Q: The target is human anterior gradient protein 3: IAIKKEKRPPQTLSRGWGDDITWVQTYEEGLFYAQKSKKPLMVIHHLEDCQYSQALKKVFAQNEEIQEMAQNKFIMLNLMHETTDKNLSPDGQYVPRIMFVDPSLTVRADIAGRYSNRLYTYEPRDLPLLIENMKKALRLIQSEL

The starting binder is a nanobody, numbered sequentially along its chain: EVQLVESGGGVVQPGGSLRLSCAASGFTLSDYFTYWYRQAAGIERELIAAIDTGGKPFYVDSVKGRFTISRDNSENTMYLQMNSLRAEDTGLYYCARLVANTLPGGNVKFDFSWGQGTLVTVSS

Predicted starting complex, target first:
């Protein structure tokens, strides 16, 4: 059965993380819009030739709860490089890496994944934790703003 | 030492214009995302506009179309051209650069280095 879905716009900034999400282009643009909108900024660092980045990207893009939250409740940024900014890489340089910044411009290093040597990485099996951490980022804004 | 100094404020009538300046010293302005904020009496400072390292401007809705942020790299100075001024634009205007602070518990807060500001009064 061929039910045509509405075609998404040509892929530009999504880089496979979800074409229905509005992606900002730079970290600083993300900080501006997080302040303006009172939404948290979610920053994903990844590399195209990293098998772990690609594996996470696939399940991230397919997860409807993550996609809905990203579309409606977050300012979203993906950067196709390792970061040299120590504020976004407090435990070293690796990908994939997901960090949250709240509208007060606090980088939430306290929102971490499950791996003690790579606190901000997620594997595909960790999507339930990522969902929980996205919800935590939203709750902390309400209690701290 | 790092400094940002605002100037150009004054008293204008509604519908008037002012150009604010933010002179930077101790760092190169175009290496940083820099901001204008304003503060009316009894209100928290509010975001107005920003300009990125490449010169791309950003505005909040209340000033879009009336204010223009710009930068002169040879003068190391950022500007805010304010047109069609309204009484609600009255306030102390600050330029700012982000700085990072490590908070208790290891979180990092981006905060701002603020100057004294320049006062804009819109009254008839």
């Amino acid at each position: 059965i061929a039910i045509k879905k509405e075609k998404r716009p040509p892929q530009t900034l999504s880089r496979g993380w979800g074409d229905d999400i509005t992606w900002v282009q730079t970290y600083e643009e993300g900080l501006f819009y997080a302040q303006k909108s009172k939404k948290p900024l979610m920053v994903i660092h990844h590399l195209e030739d990293c098998q772990y980045s690609q594996a996470l990207k696939k399940v991230f893009a397919q997860n409807e709860e993550i996609q809905e939250m990203a579309q409606n409740k977050f300012i979203m940024l993906n950067l196709m490089h390792e970061t040299t900014d120590k504020n976004l890489s407090p435990d070293g340089q690796y990908v994939p890496r997901i960090m949250f910044v709240d509208p007060s411009l606090t980088v939430r290093a306290d929102i971490a994944g499950r791996y003690s040597n790579r606190l901000y990485t997620y594997e595909p099996r960790d999507l339930p934790l990522l969902i929980e951490n996205m919800k935590k980022a939203l709750r902390l804004i309400q209690s701290e703003l | 030492e790092v400094q940002l100094v605002e100037s150009g404020g004054g008293v204008v009538q509604p519908g008037g214009s002012l150009r604010l300046s933010c002179a930077a010293s101790g760092f190169t302005l175009s290496d940083y995302f820099t901001y204008w904020y304003r503060q009316a009496a009894g209100i928290e400072r509010e975001l107005i506009a920003a300009i990125d390292t490449g010169g791309k401007p950003f505005y909040v809705d209340s000033v879009k179309g009336r204010f223009t942020i710009s930068r002169d790299n040879s003068e190391n100075t950022m500007y805010l051209q304010m047109n069609s001024l309204r009484a609600e634009d009255t306030g102390l205007y600050y330029c700012a650069r982000l700085v990072a602070n490590t908070l208790p518990g290891g979180n990092v807060k981006f905060d701002f280095s603020w100057g004294q500001g320049t006062l804009v009064t819109v009254s008839s």

Where does it sit?

A: Every structure and outcome here is computed, and none is measured. The nanobody's CDR1, CDR2 and nearby framework cover a target helix running from Tyr27 to Lys36, with acidic Glu28 and Glu29 beside hydrophobic Phe32. CDR3 pairs backbone to backbone with the target strand from Leu105 to Val107.

Q: The first round changes binder phenylalanine 58 to threonine and valine 108 to tryptophan. Assuming this variant were built, would it beat the start?

A: Phe58 rests against target Glu29, Phe32 and Tyr33, and Val108 against target Asn87 and Val107. The variant would probably fall far short. No reliable pose emerges, so lost aromatic packing and added bulk are both only suspects.

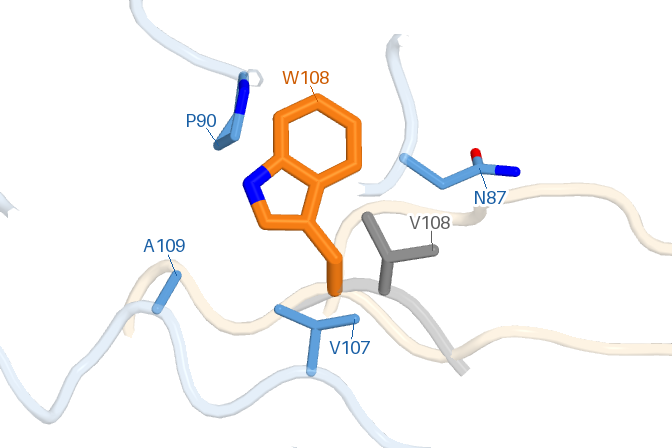
Valine 108 to tryptophan, with the old side chain gray, the new one orange, and target Asn87, Pro90, Val107 and Ala109 blue. Throughout, dashed lines are the polar contacts of just the one model drawn; the description keeps to bonds found in a majority of the models.

Q: Suppose we change asparagine 107 to lysine. Is the binder poorer?

A: Asn107 hydrogen-bonds to target Asp110 and the backbone of Ala109 and Asp110. Yes, it is predicted to be far poorer. Lysine finds no lasting contact, suggesting that this loop needs short-range hydrogen bonds more than an opposite charge.

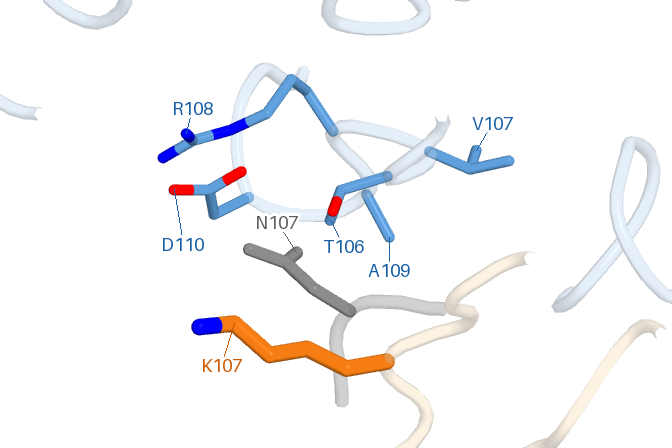
Asparagine 107 to lysine, beside target Thr106 through Asp110.

Q: Is binding worse or better with alanine 50 to phenylalanine, glycine 106 to isoleucine and valine 108 to proline?

A: Ala50 meets target Phe32, Gly106 grazes target Ala109, and Val108 shares a backbone hydrogen bond with target Val107. Predicted binding is far worse, with no dependable pose. Proline might disrupt strand pairing and the larger residues might crowd the site, but their effects cannot be separated.

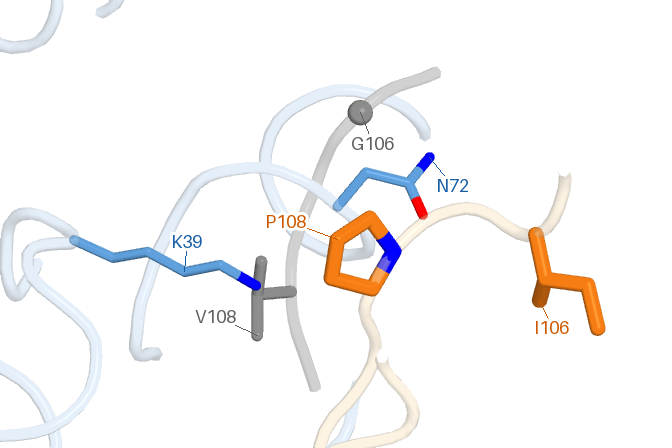
Valine 108 to proline and glycine 106 to isoleucine, with the old binder overlaid on the new pose and target Lys39 and Asn72 drawn.

Q: Phenylalanine 33 to arginine: good idea or bad?

A: Phe33 lies against target Glu28 and Phe32. Neither, really: modelled binding holds steady. In a different pose, arginine meets target Tyr27 and forms salt bridges with Glu28 and Asp85, perhaps offsetting the lost ring.

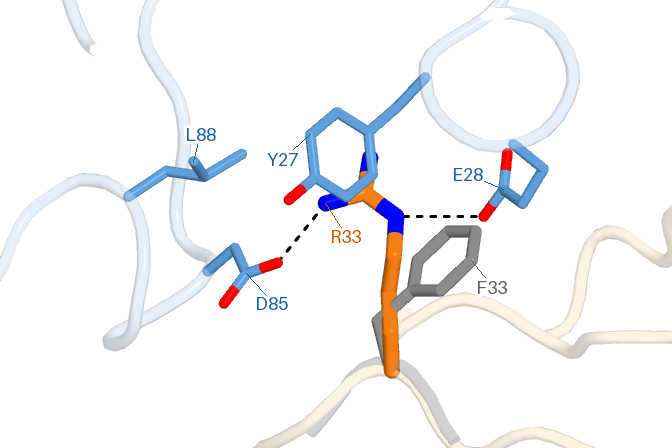
Phenylalanine 33 to arginine near target Tyr27, Glu28 and Asp85, with the old binder overlaid on the new pose.

Q: Would changing lysine 109 to arginine beat the start?

A: Lys109 hydrogen-bonds to the backbone of target Ser104. Probably not; they are predicted to be even. Arginine only brushes target Leu105 and Thr106, and some neighboring packing goes, but keeping a long, positive side chain may suffice.

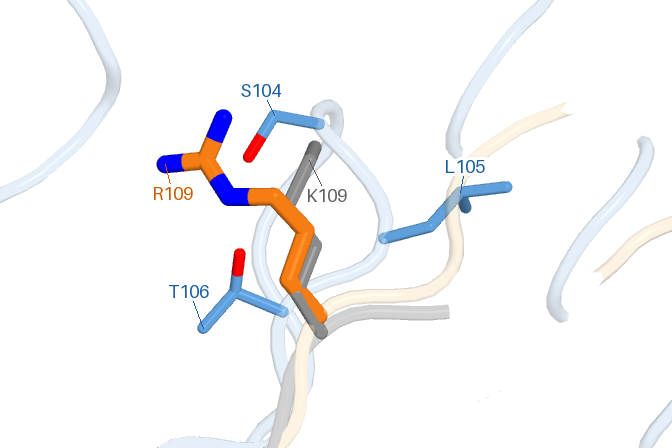
Lysine 109 to arginine, beside target Ser104, Leu105 and Thr106.

Q: Suppose we change threonine 53 to arginine and lysine 56 to arginine. Does binding suffer?

A: Thr53 has no regular partner, and Lys56 just reaches target Glu29. No, predicted binding improves slightly, making this the current lead. Arg53 forms a salt bridge with target Glu28, and Arg56 with target Glu29. Matching that acidic patch likely helps, though neither edit earns the credit alone.

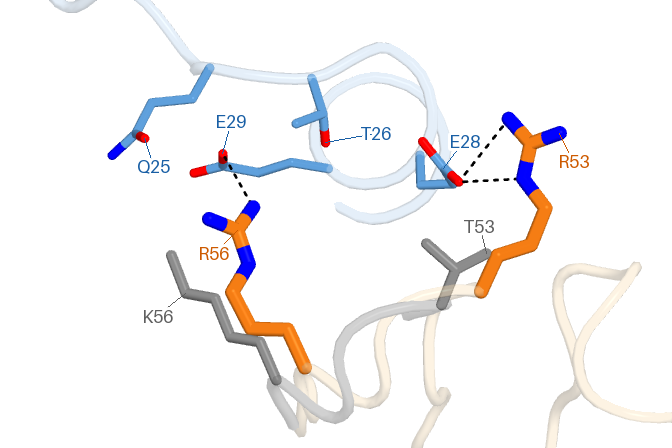
Threonine 53 to arginine and lysine 56 to arginine, near target Glu28 and Glu29.

Q: Is binding worse or better with valine 108 to leucine?

A: Val108 touches target Asn87 and pairs with the backbone of target Val107. The prediction is worse. Leucine keeps both contacts, but binder Leu47 and Phe58 lose some helix packing, so the longer side chain may shift the fit.

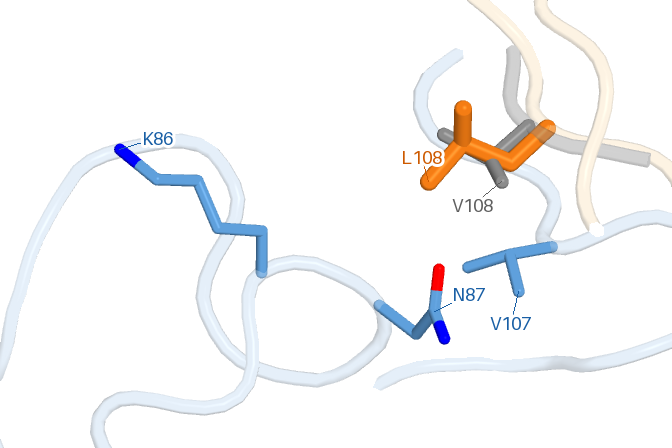
Valine 108 to leucine, beside target Lys86, Asn87 and Val107.

Q: Asparagine 107 to aspartate with valine 108 to isoleucine: good idea or bad?

A: Asn107 bonds to the target backbone at Ala109 and Asp110, while Val108 meets target Asn87 and Val107. Bad idea; expected binding drops. The backbone bonds survive, but aspartate puts a negative charge near target Asp110. Repulsion is plausible, though isoleucine may contribute too.

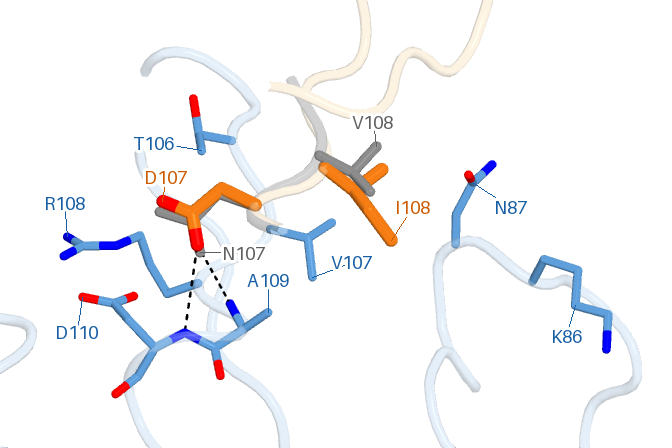
Asparagine 107 to aspartate and valine 108 to isoleucine, near target Asn87, Val107 and Asp110.

Q: If a variant changed phenylalanine 33 to tyrosine, would it beat the current lead?

A: Here Phe33 leans on target Glu28. Probably not; the prediction is a tie. Tyrosine adds packing with target Tyr27 and a hydrogen bond to Asp85, but binder Tyr37 and Leu47 lose helix contacts, possibly cancelling the gain.

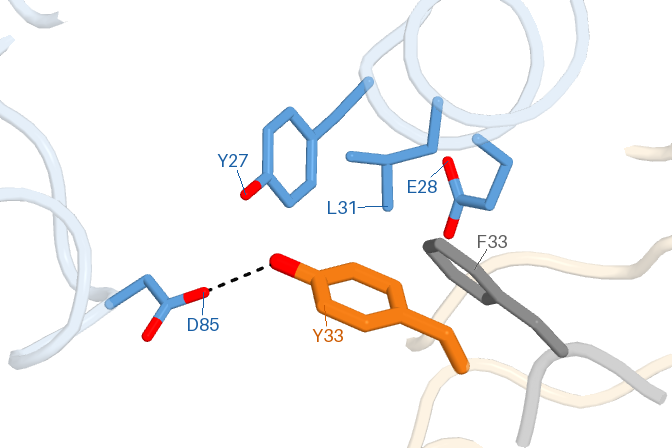
Phenylalanine 33 to tyrosine, among target Tyr27, Glu28, Leu31 and Asp85.

Q: Suppose it is phenylalanine 33 to leucine instead. A poorer binder?

A: Again the old ring contacts target Glu28. No, a better one is predicted, and it becomes the current lead. Leucine reaches target Leu31 as well, and binder Tyr35 gains a hydrogen bond to target Gln35, although binder Phe110 loses some packing. A smaller hydrophobic residue may settle more easily against the helix.

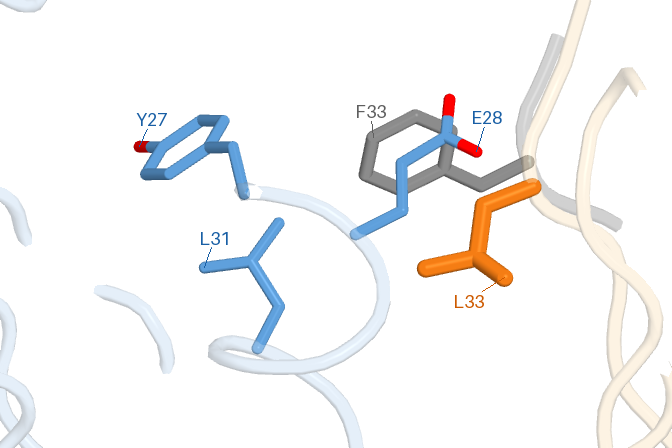
Phenylalanine 33 to leucine, beside target Tyr27, Glu28 and Leu31.

Q: Worse or better with tyrosine 59 to glutamine?

A: Tyr59 only skims target Phe32 and Lys36. Computed binding is worse. Glutamine skims the same residues, so the contacts leave this unexplained.

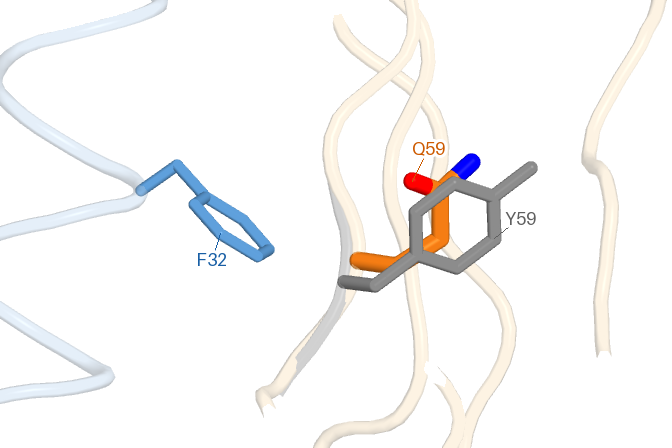
Tyrosine 59 to glutamine, near target Phe32.

Q: Phenylalanine 110 to methionine: good idea or bad?

A: Phe110 holds target Leu105 through packing and a backbone hydrogen bond. Neither; predicted binding stays level. Methionine preserves both interactions, suggesting that they need no ring.

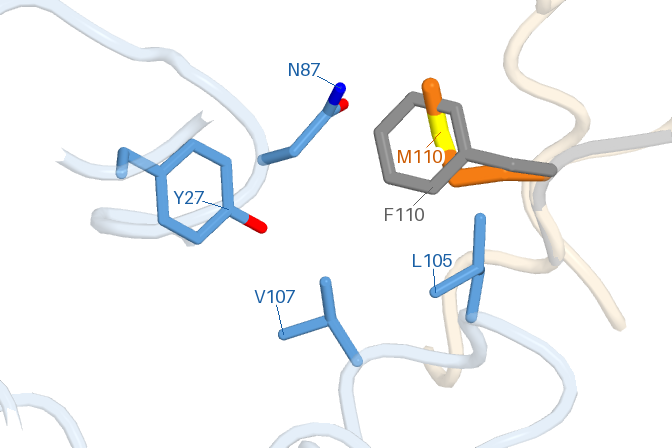
Phenylalanine 110 to methionine, among target Tyr27, Asn87, Leu105 and Val107.

Q: Would changing lysine 109 to serine beat the current lead?

A: Lys109 now lightly touches target Ser104, Leu105 and Thr106. No, it is expected to fall far short. Serine keeps those light contacts, but binder Asn107 loses its hydrogen bond to target Asp110 and its packing with target Arg108, and binder Leu33 leaves target Leu31. Since arginine is tolerated, length or positive charge may support the interface indirectly.

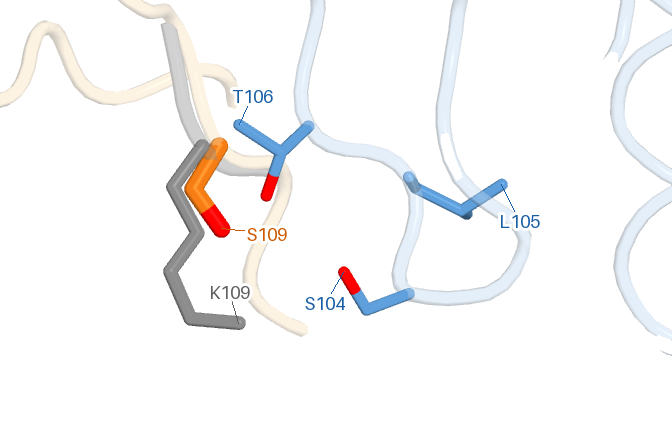
Lysine 109 to serine, beside target Ser104, Leu105 and Thr106.

Q: Suppose we combine proline 57 to threonine, asparagine 101 to leucine and phenylalanine 110 to tyrosine. Is binding poorer?

A: Of these, only Phe110 has a steady partner, target Leu105. No, it is modelled as slightly better, and all three edits carry forward. Tyr110 hydrogen-bonds to target Tyr27 and nestles among Tyr27, Asn87, Leu105 and Val107. That may explain the gain, but Thr57 and Leu101 could matter even without lasting contacts.

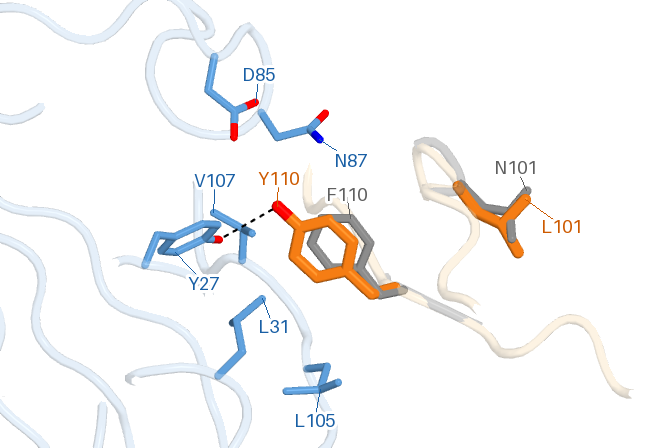
Phenylalanine 110 to tyrosine and asparagine 101 to leucine, with target Tyr27, Asn87, Leu105 and Val107.

Q: Is binding worse or better with arginine 56 to leucine?

A: Arg56 has a salt bridge to target Glu29. Neither; the prediction is about unchanged, and arginine stays. Leucine merely grazes target Thr26, so that bridge appears dispensable.

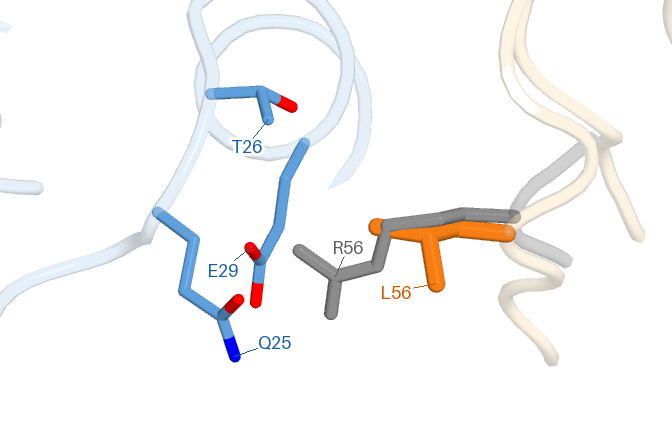
Arginine 56 to leucine, near target Gln25, Thr26 and Glu29.

Q: Tyrosine 35 to glutamine with glycine 106 to phenylalanine: good idea or bad?

A: Tyr35 presses against target Gln35 and hydrogen-bonds to it, while Gly106 brushes target Ala109. Bad idea; predicted affinity falls. Glutamine keeps the bond but loses the packing, and phenylalanine gains no real contact. Either that lost packing or the loss of glycine's flexibility could be responsible.

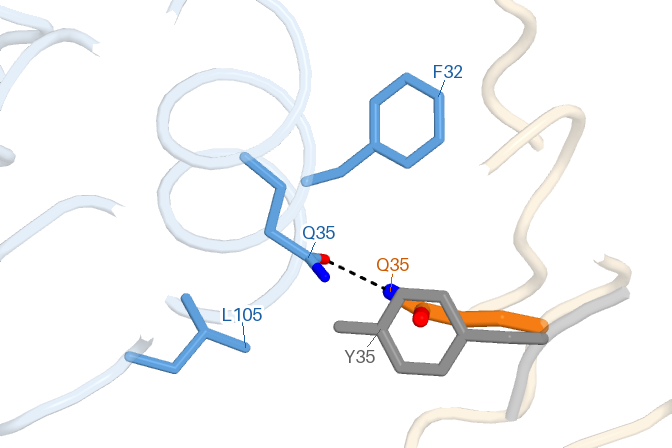
Tyrosine 35 to glutamine, near target Phe32, Gln35 and Leu105.

Q: Assuming we change alanine 100 to proline, would that beat the current lead?

A: Ala100 is just within reach of target Asn87. Most likely, yes: predicted binding improves, and the edit is kept. The contacts stay the same and offer no explanation, though proline may stiffen CDR3 in a useful shape.

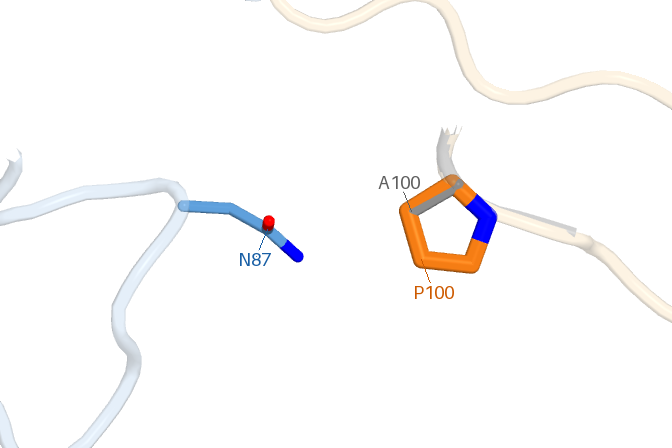
Alanine 100 to proline, beside target Asn87.

Q: Suppose we change asparagine 107 to glycine and tyrosine 110 to leucine. A poorer binder?

A: Asn107 hydrogen-bonds to target Ala109 and Asp110, and Tyr110 to target Tyr27 and Leu105. Yes, a poorer one is predicted. Glycine gives up asparagine's bonds. Leucine keeps the backbone bond and meets target Tyr27, Leu31 and Asn87, but has no hydroxyl to offer Tyr27. Either loss could matter.

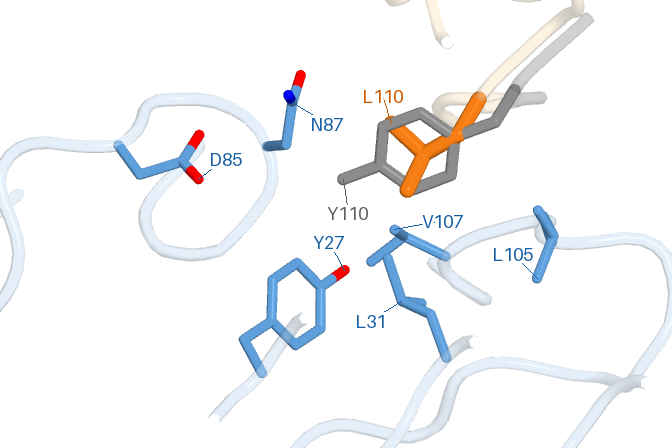
Tyrosine 110 to leucine, among target Tyr27, Leu31, Asn87 and Leu105.

Q: Which design comes out best overall?

A: The one that gains Pro100, predicted to bind far better than the start: EVQLVESGGGVVQPGGSLRLSCAASGFTLSDYLTYWYRQAAGIERELIAAIDRGGRTFYVDSVKGRFTISRDNSENTMYLQMNSLRAEDTGLYYCARLVPLTLPGGNVKYDFSWGQGTLVTVSS

Its accumulated edits give it Leu33, Arg53, Arg56, Thr57, Pro100, Leu101 and Tyr110.

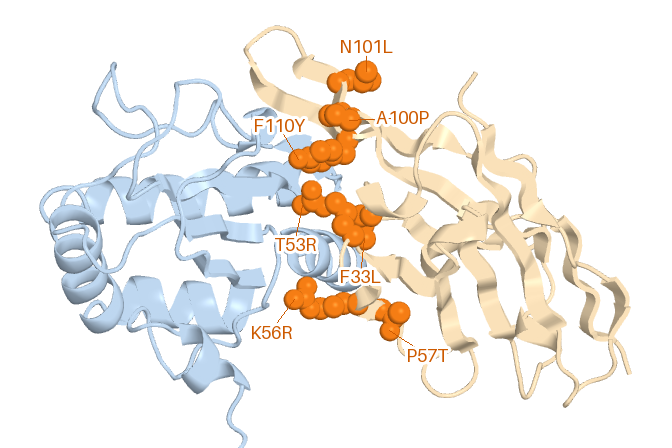
The whole final complex, with the target pale blue, the binder pale orange and side chains that differ from the start as orange spheres.

Q: What does this target want from a binder?

A: Along the helix, the predictions favor hydrophobic cover with polar edges. Binder Leu47, Ala50 and Phe58 surround target Phe32, binder Leu33 meets target Leu31, and binder Tyr35 and Tyr37 hydrogen-bond to target Gln35. Binder Arg53 and Asp61 supply opposite charges for target Glu28 and Lys36, while the charge at binder position 56 seems optional.

In CDR3, they favor intact backbone pairing with the target strand, asparagine at 107 for hydrogen bonds, compact valine at 108, a long positive residue at 109 and proline at 100. Position 110 accepts phenylalanine or methionine, with tyrosine adding a hydrogen bond in the best design.

They argue against Lys107, Leu108, Ser109 and Gln59 in the binder. Bulk at 50 or 106, aspartate or glycine at 107, tryptophan or proline at 108, and losing the rings at 35 or 58 also deserve caution, though that evidence comes only from combined edits.